The target is a barstar (barnase inhibitor) domain-containing protein from a Flavobacteriales bacterium.

Target sequence: MDSITVMLDGTDVPNLRLFFKEIVKELQFPRYTNNIQTFEEQINDLSWLNGDKVRISISNAKNFLIEEDQQIRKTILGILLAAMENDQASSPILVIVSKD

Starting nanobody, numbered sequentially: QVQLVESGGGVVQPGRSLRLSCAASGSTDDIIYMGWYRQAPGKQRELVASIIVATGRTNYADSVKGRFTISRDNSKNTMYLQMNSLKPEDTAVYYCYAYLTPTRGGEILLEDAYWGQGTQVTVSS

The two are predicted to dock like this:
């Protein structure tokens, strides 16, 4: 099994559009993703990754999704944490958030 | 910078119910994800149930599905675990935990979870 690392610099991902663009590209989401519901469904699936381990690293966290209201930012982070603890997903996820 | 205090544990017979409470204080508006872990003697901690605060979506371990229900009270910063049809295998220390969002004020790491001190649940005849 291989691993996939997604490196998100929060200064480059100030809104949902850019966040989805990077996640879809790096994790090869098979479905068009422009809303939170579709993102949540796919991040909890990951069957197309054939068991590869996923590491999502978010740096400069105070800038991450800064253009979105706080509820959206909380929702995305909560979905990522839930996906990390989801024991039914095909690929394990590790989420790391740092200042820099 | 939250404190989590569990309550509601005790000794009960198989088939009975208990309701655990986890009261949160401090920076509670920063809580994004909460849940319960349990640890039986000689075993690793295991997830029991969790909830995404913003959406209310819940997750359960297979061993408790249909018997346990996690919930939150909007107004009291209190999370509950309703445990029905208890079995001896549910005997464990139950820990409440929470993850916080990074804050604007320079503490921007998504830290390890905050944990309560635990409450004992013993199911025996």
């Amino acid at each position: 099994m291989d691993s996939i690392t997604v490196m998100l610099d929060g200064t480059d991902v100030p809104n949902l559009r850019l966040f989805f663009k990077e996640i879809v590209k790096e994790l090869q989401f098979p479905r068009y993703t422009n809303n939170i519901q579709t993102f949540e469904e796919q991040i909890n699936d990951l069957s197309w990754l054939n068991g590869d381990k996923v590491r999502i690293s978010i740096s400069n966290a105070k800038n991450f999704l800064i253009e979105e209201d706080q509820q959206i930012r909380k929702t995305i982070l909560g979905i990522l944490l839930a996906a990390m603890e989801n024991d039914q997903a095909s690929s394990p996820i590790l989420v790391i958030v740092s200042k820099d | 910078q939250v404190q989590l205090v569990e309550s509601g544990g005790g000794v009960v017979q198989p088939g009975r119910s208990l309701r655990l409470s986890c009261a949160a204080s401090g920076s509670t508006d920063d809580i994004i994800y909460m849940g319960w872990y349990r640890q039986a003697p000689g075993k690793q901690r295991e997830l029991v149930a969790s909830i995404i605060v913003a959406t209310g979506r819940t997750n359960y371990a297979d061993s408790v599905k249909g018997r346990f229900t996690i919930s939150r009270d909007n107004s009291k910063n209190t999370m509950y675990l309703q445990m029905n049809s208890l079995k001896p295998e549910d005997t464990a220390v139950y820990y409440c935990y929470a993850y916080l969002t990074p804050t604007r004020g320079g503490e921007i790491l998504l830290e390890d979870a905050y944990w309560g001190q635990g409450t004992q649940v013993t199911v025996s005849s």

All structures here were modeled, so read every effect on binding as a prediction, not a measurement.

The first trial was I52G/Y97W. The binder's Ile52, in CDR2, lay against the target's Gly78, Ile79 and Ala82, while its Tyr97, in CDR3, hydrogen-bonded to the target's Glu85. With both mutations introduced, binding was predicted to weaken greatly. No reliable pose emerged. Losing a hydrophobic side chain or forcing in a larger ring could each have been responsible.

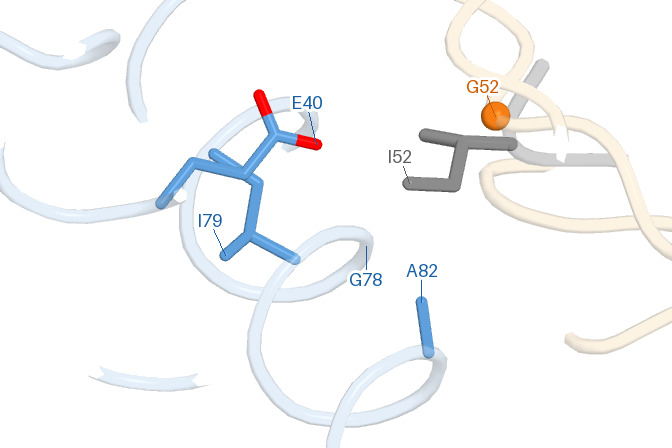
I52G near the target's Glu40, Gly78, Ile79 and Ala82, with the old side chain gray, the new one orange and target residues blue. The close-ups each come from a single predicted structure, whose polar contacts are dashed; the text goes by what most predictions agree on, which may be fewer bonds.

V53T changed a CDR2 valine with no consistent target contact. When it was introduced into the current lead, still the starting design, predicted binding was essentially unchanged. The threonine only grazed the target's Lys74, probably too little to matter.

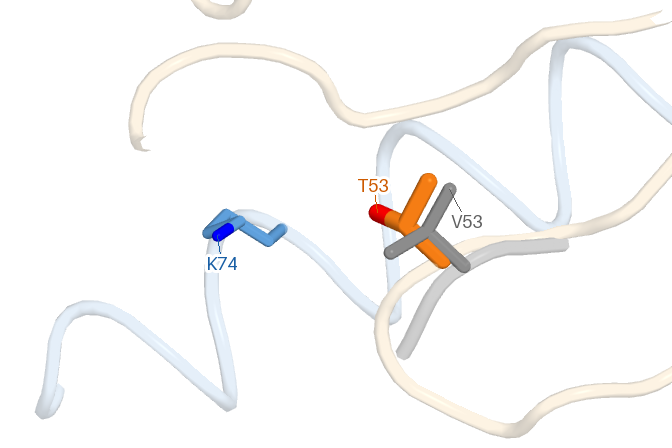
V53T beside the target's Lys74.

I108E replaced a CDR3 isoleucine that just brushed the target's Val97. It made modeled binding no different. The glutamate found no lasting partner, suggesting that this position contributed little in the starting pose.

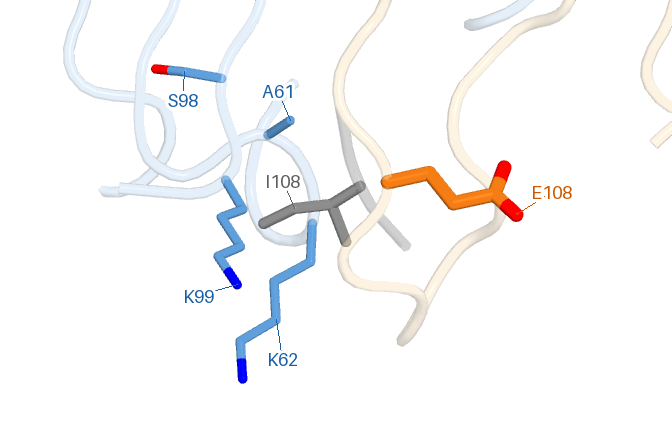
I108E with the target's Ala61, Lys62, Ser98 and Lys99.

I52M/T101E altered the isoleucine over the target's Gly78, Ile79 and Ala82, along with a CDR3 threonine hydrogen-bonded to the target's Arg73. There was reason to expect weaker binding from this pair. The complex could not be modeled with confidence. Both losing pairs so far had removed Ile52, hinting that its branched shape mattered, though neither isolated it.

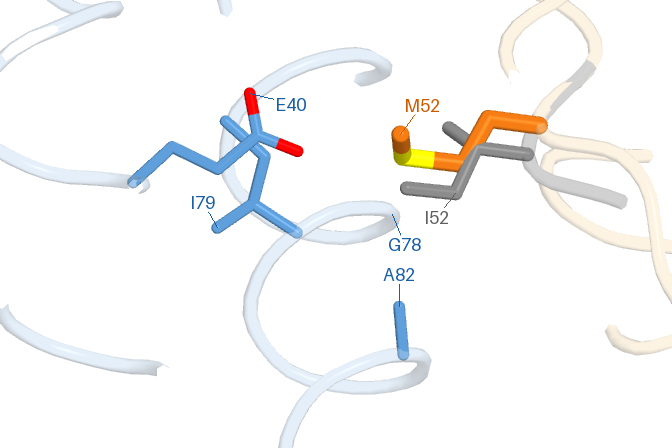
I52M with the target's Glu40, Gly78, Ile79 and Ala82.

Y33W enlarged a CDR1 tyrosine that rested on the target's Leu81, Ala82 and Glu85 and hydrogen-bonded to that glutamate. Per the model, it probably lowered affinity a great deal. No dependable pose was found, perhaps because the indole could not fit against the helix as the tyrosine had.

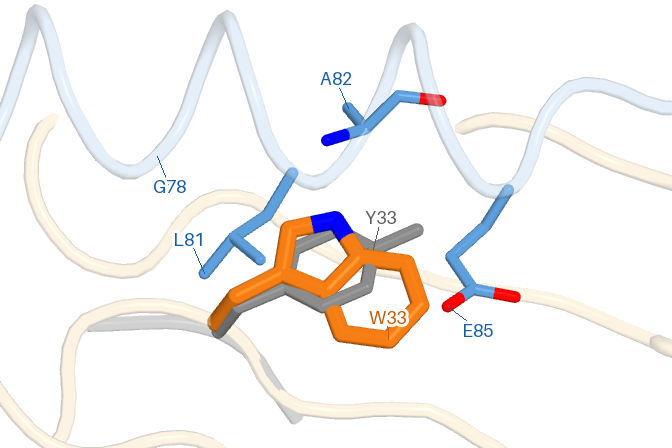
Y33W with the target's Gly78, Leu81, Ala82 and Glu85.

Y33H put a smaller ring against the same three target residues. With it in place, binding was predicted to weaken. Yet histidine kept those contacts and the hydrogen bond, and the binder's Leu47 and Ser50 also reached the target's Glu85. The contacts did not explain the loss, though tyrosine may simply have filled the site better than either replacement.

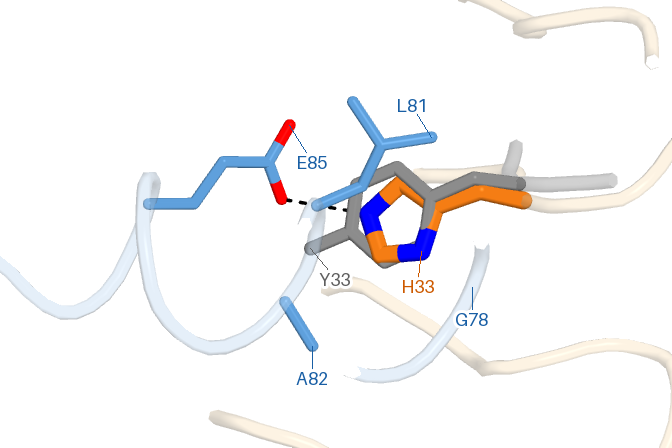
Y33H with the target's Gly78, Leu81, Ala82 and Glu85.

D29F replaced a CDR1 aspartate that had a backbone hydrogen bond with the target's Lys74. When it was introduced, predicted binding improved, and this became the current lead. Phe29 itself made no stable contact, but the pose shifted. The binder's Asp30 now formed a salt bridge with the target's Lys74, and its Gly106 gained a backbone hydrogen bond to the target's Arg73. Meanwhile, the binder's Tyr33 and Tyr97 lost their hydrogen bonds to the target's Glu85. The benefit was apparently indirect, coming from how the loops were seated.

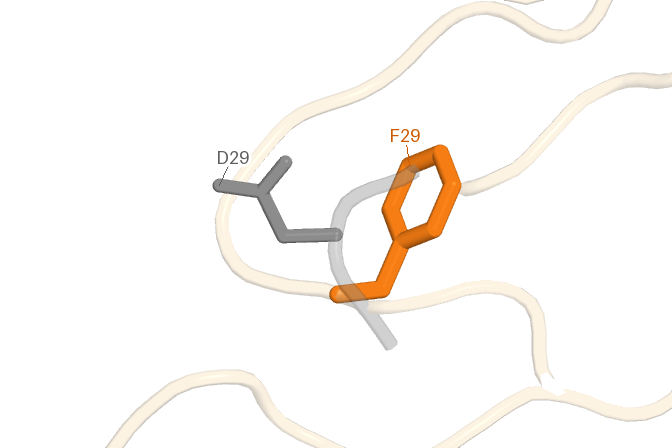
D29F, with the old binder laid onto the new pose and no target residue close enough to draw.

R57S/I108L changed a CDR2 arginine salt-bridged to the target's Glu40 and the isoleucine that now lay against the target's Arg73 and Leu77. The pair made modeled binding stronger and was carried forward. Ser57 only skimmed the target's Glu40, Leu108 kept the isoleucine's partners, and the binder's Tyr99 gained contact with the target's Glu85. Subtle repacking may have helped, but neither mutation could be credited alone.

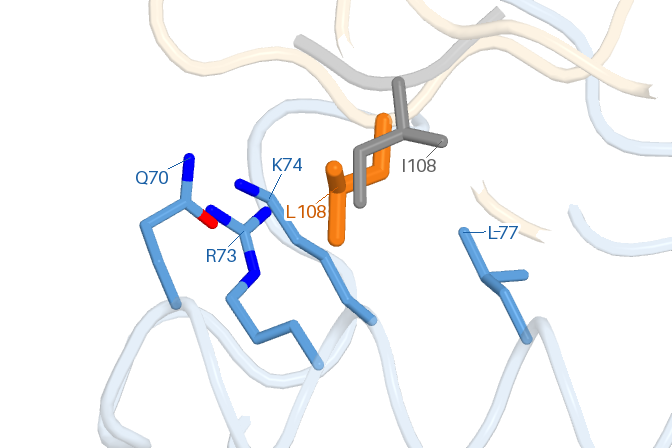
I108L with the target's Gln70, Arg73, Lys74 and Leu77.

Y97K replaced a tyrosine that by now hardly reached the target's Glu85. There was reason to expect stronger binding, and the mutation joined the current lead. Lys97 formed a salt bridge with that glutamate, and the binder's framework Leu47 gained a backbone hydrogen bond to the target's Asp87. A flexible, positive side chain likely suited this acidic patch better than a poorly engaged ring.

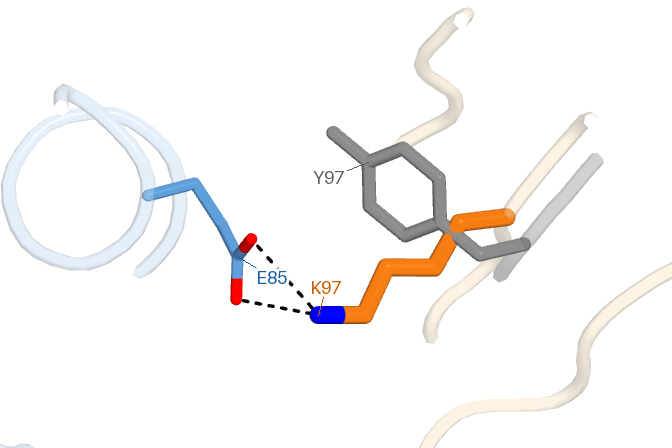
Y97K beside the target's Glu85.

Y99F/L108F changed two CDR3 residues. Tyr99 lay on the target's Leu81, Met84 and Glu85, hydrogen-bonding to the last, and Leu108 touched the target's Arg73 and Leu77. Per the model, the pair probably did not alter affinity. Phe99 kept the packing without the hydrogen bond, while Phe108 also reached the target's Phe64. Either both changes were minor or they offset each other.

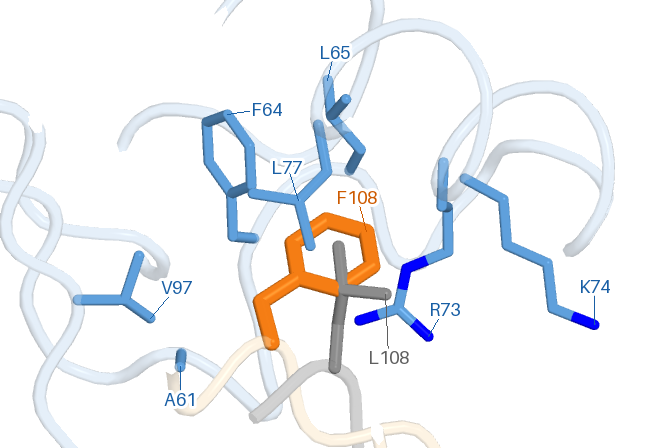
L108F with the target's Ala61, Phe64, Leu65, Arg73, Lys74, Leu77 and Val97.

L109I swapped a CDR3 leucine resting against the target's Lys99. With it introduced, binding was predicted to stay about the same. Isoleucine kept that contact, and the binder's Leu108 picked up the target's Phe64. Branching seemed to matter little beside a flexible lysine.

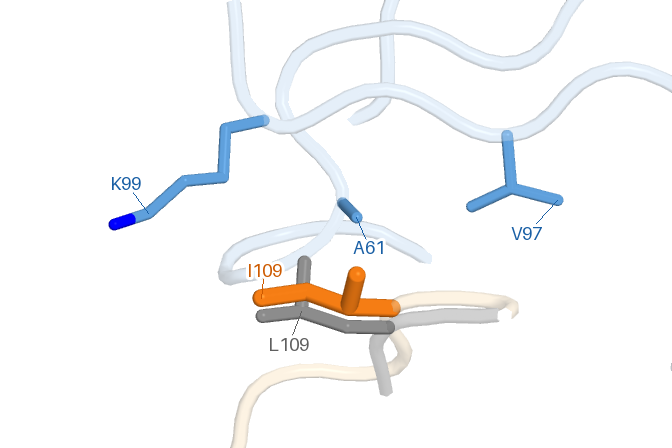
L109I with the target's Ala61, Val97 and Lys99.

A54E lengthened a CDR2 alanine touching the target's Lys74 and Thr75. When it went into the current lead, predicted binding was essentially unchanged. The glutamate lay against the target's Gln71 and Thr75 without forming a salt bridge to the lysine. The binder's Leu108 gained the target's Phe64 while its Glu107 lost the target's Lys62, plausibly an even trade.

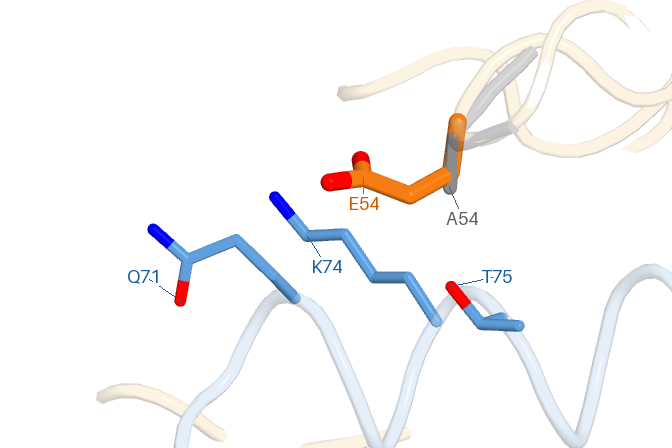
A54E with the target's Gln71, Lys74 and Thr75.

E107G removed the CDR3 side chain that leaned on the target's Lys62. It made modeled binding no different. Glycine only brushed the target's Ala61 and Lys62, so the glutamate had probably been contributing little.

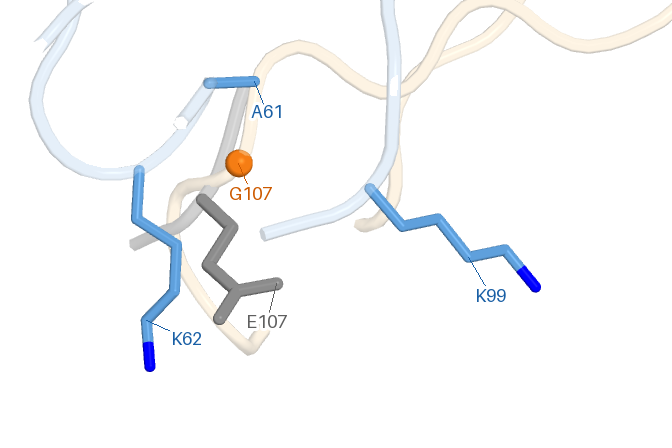
E107G with the target's Ala61, Lys62 and Lys99.

S57G/L109F changed the serine, now hydrogen-bonded to the target's Glu40, and the leucine beside the target's Lys99. There was reason to expect neither stronger nor weaker binding. Gly57 lost contact, Phe109 reached the target's Ser98 as well as Lys99, and the binder's Leu110 formed a backbone-to-backbone hydrogen bond with the target's Val97. These gains may have balanced the loss.

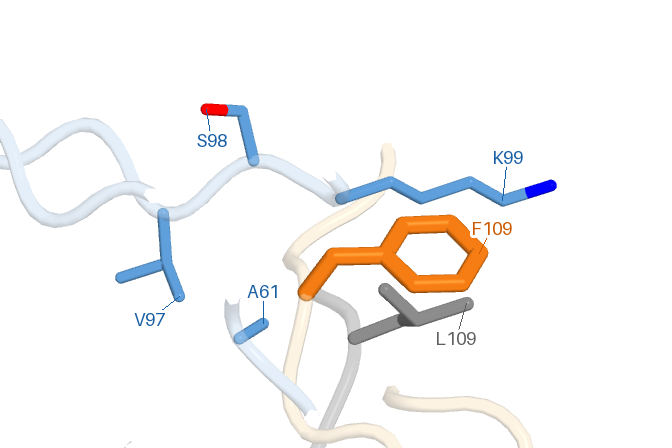
L109F with the target's Ala61, Val97, Ser98 and Lys99.

S57R/L108I restored the starting residues where serine bonded to the target's Glu40 and leucine touched its Arg73 and Leu77. Per the model, this probably left affinity unaltered. Arg57 regained its salt bridge, while Ile108 contacted only the target's Arg73. The pair's earlier advantage thus seemed to have faded once the binder carried Lys97.

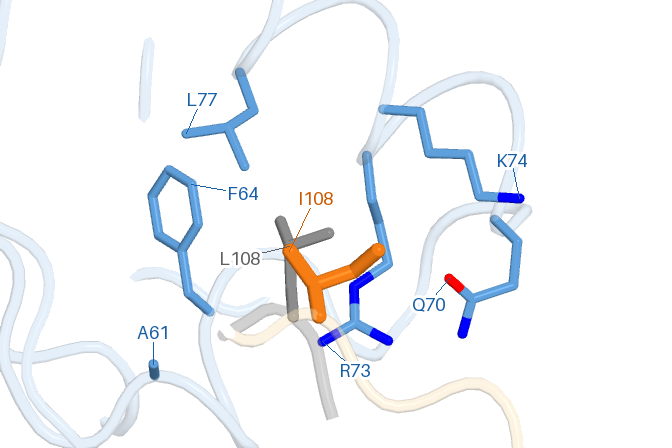
L108I, made together with S57R, near the target's Ala61, Phe64, Gln70, Arg73, Lys74 and Leu77.

L108I alone revisited the leucine against the target's Arg73 and Leu77. With only this mutation, binding was predicted to stay about the same. Isoleucine held both contacts, suggesting that the patch accepted either shape.

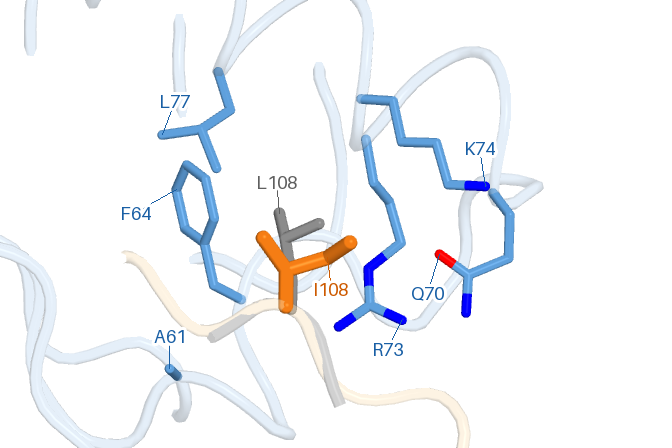
L108I alone, near the target's Ala61, Phe64, Gln70, Arg73, Lys74 and Leu77.

D30W replaced the CDR1 aspartate salt-bridged to the target's Lys74. When it was introduced, predicted binding was essentially unchanged. Tryptophan lay across the target's Gln70 and Lys74, so broader packing may have made up for the lost charge pair.

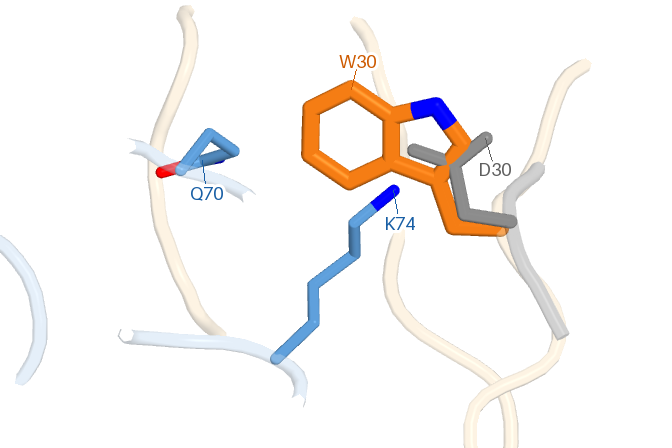
D30W with the target's Gln70 and Lys74.

S57N exchanged the serine hydrogen-bonded to the target's Glu40 for another polar residue. It made modeled binding no different. Asparagine kept a hydrogen bond to that glutamate and presumably did the same job.

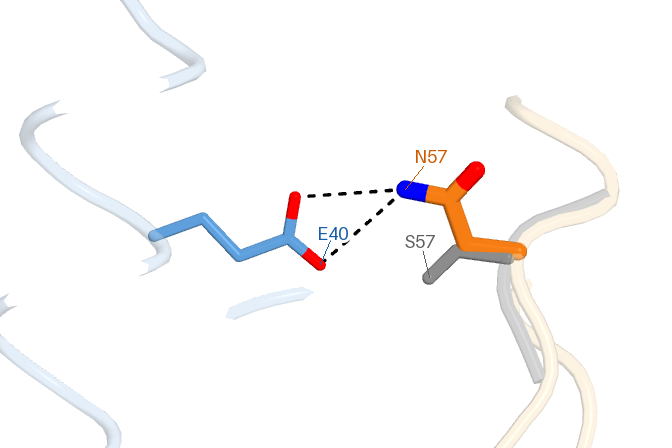
S57N beside the target's Glu40.

D30S/S57Y changed both the aspartate paired with the target's Lys74 and the serine bonded to its Glu40. There was reason to expect weaker binding. Ser30 made only a hydrogen bond to the lysine, and Tyr57 touched the glutamate without bonding to it. Serine offered neither aspartate's charge nor tryptophan's surface, which may have mattered, but the bulky tyrosine could equally have been responsible.

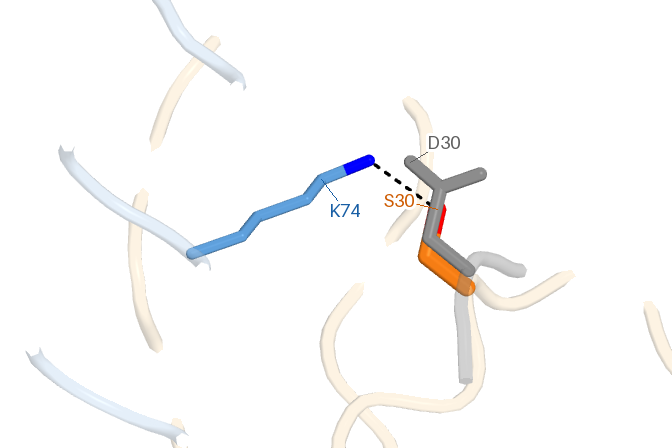
D30S beside the target's Lys74.

The best design overall carried D29F/R57S/Y97K/I108L. It had a confidently modeled interface and was predicted to bind far better than the starting nanobody.

Final sequence: QVQLVESGGGVVQPGRSLRLSCAASGSTFDIIYMGWYRQAPGKQRELVASIIVATGSTNYADSVKGRFTISRDNSKNTMYLQMNSLKPEDTAVYYCKAYLTPTRGGELLLEDAYWGQGTQVTVSS

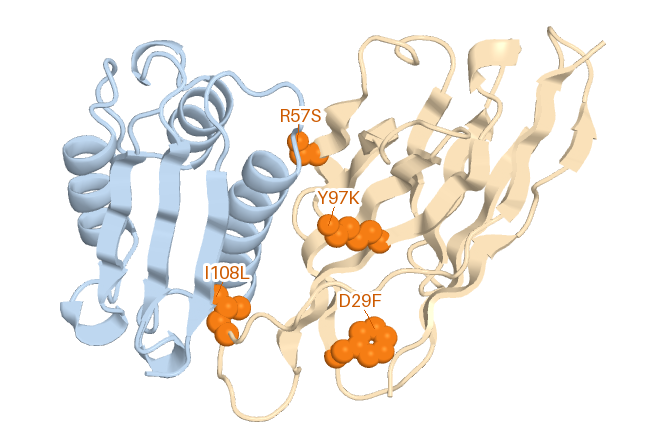
The final complex, with the target pale blue, the binder pale orange and side chains that differ from the start as orange spheres.

Overall, the predictions favored hydrophobic coverage of the target's helix from Lys74 to Ala82, supplied by the binder's Ile32, Tyr33 and Ile52 and extended by Tyr99, Leu108 and Leu110. They also favored a positive side chain at binder position 97, facing the target's Glu85 alongside hydrogen bonds from the binder's Tyr37 and Tyr99. Phenylalanine at binder position 29 helped, apparently by reseating the loops, after which either aspartate or tryptophan at 30 suited the target's Lys74.

The binder was more forgiving at positions 53, 54, 107 and 109. Position 108 accepted several hydrophobic residues, and serine, asparagine or arginine at 57 could serve the target's Glu40. The predictions argued against replacing the binder's Tyr33 with tryptophan or histidine, and against combining Ser30 with Tyr57. They also favored leaving its Ile52 alone, although that evidence came only from paired mutations.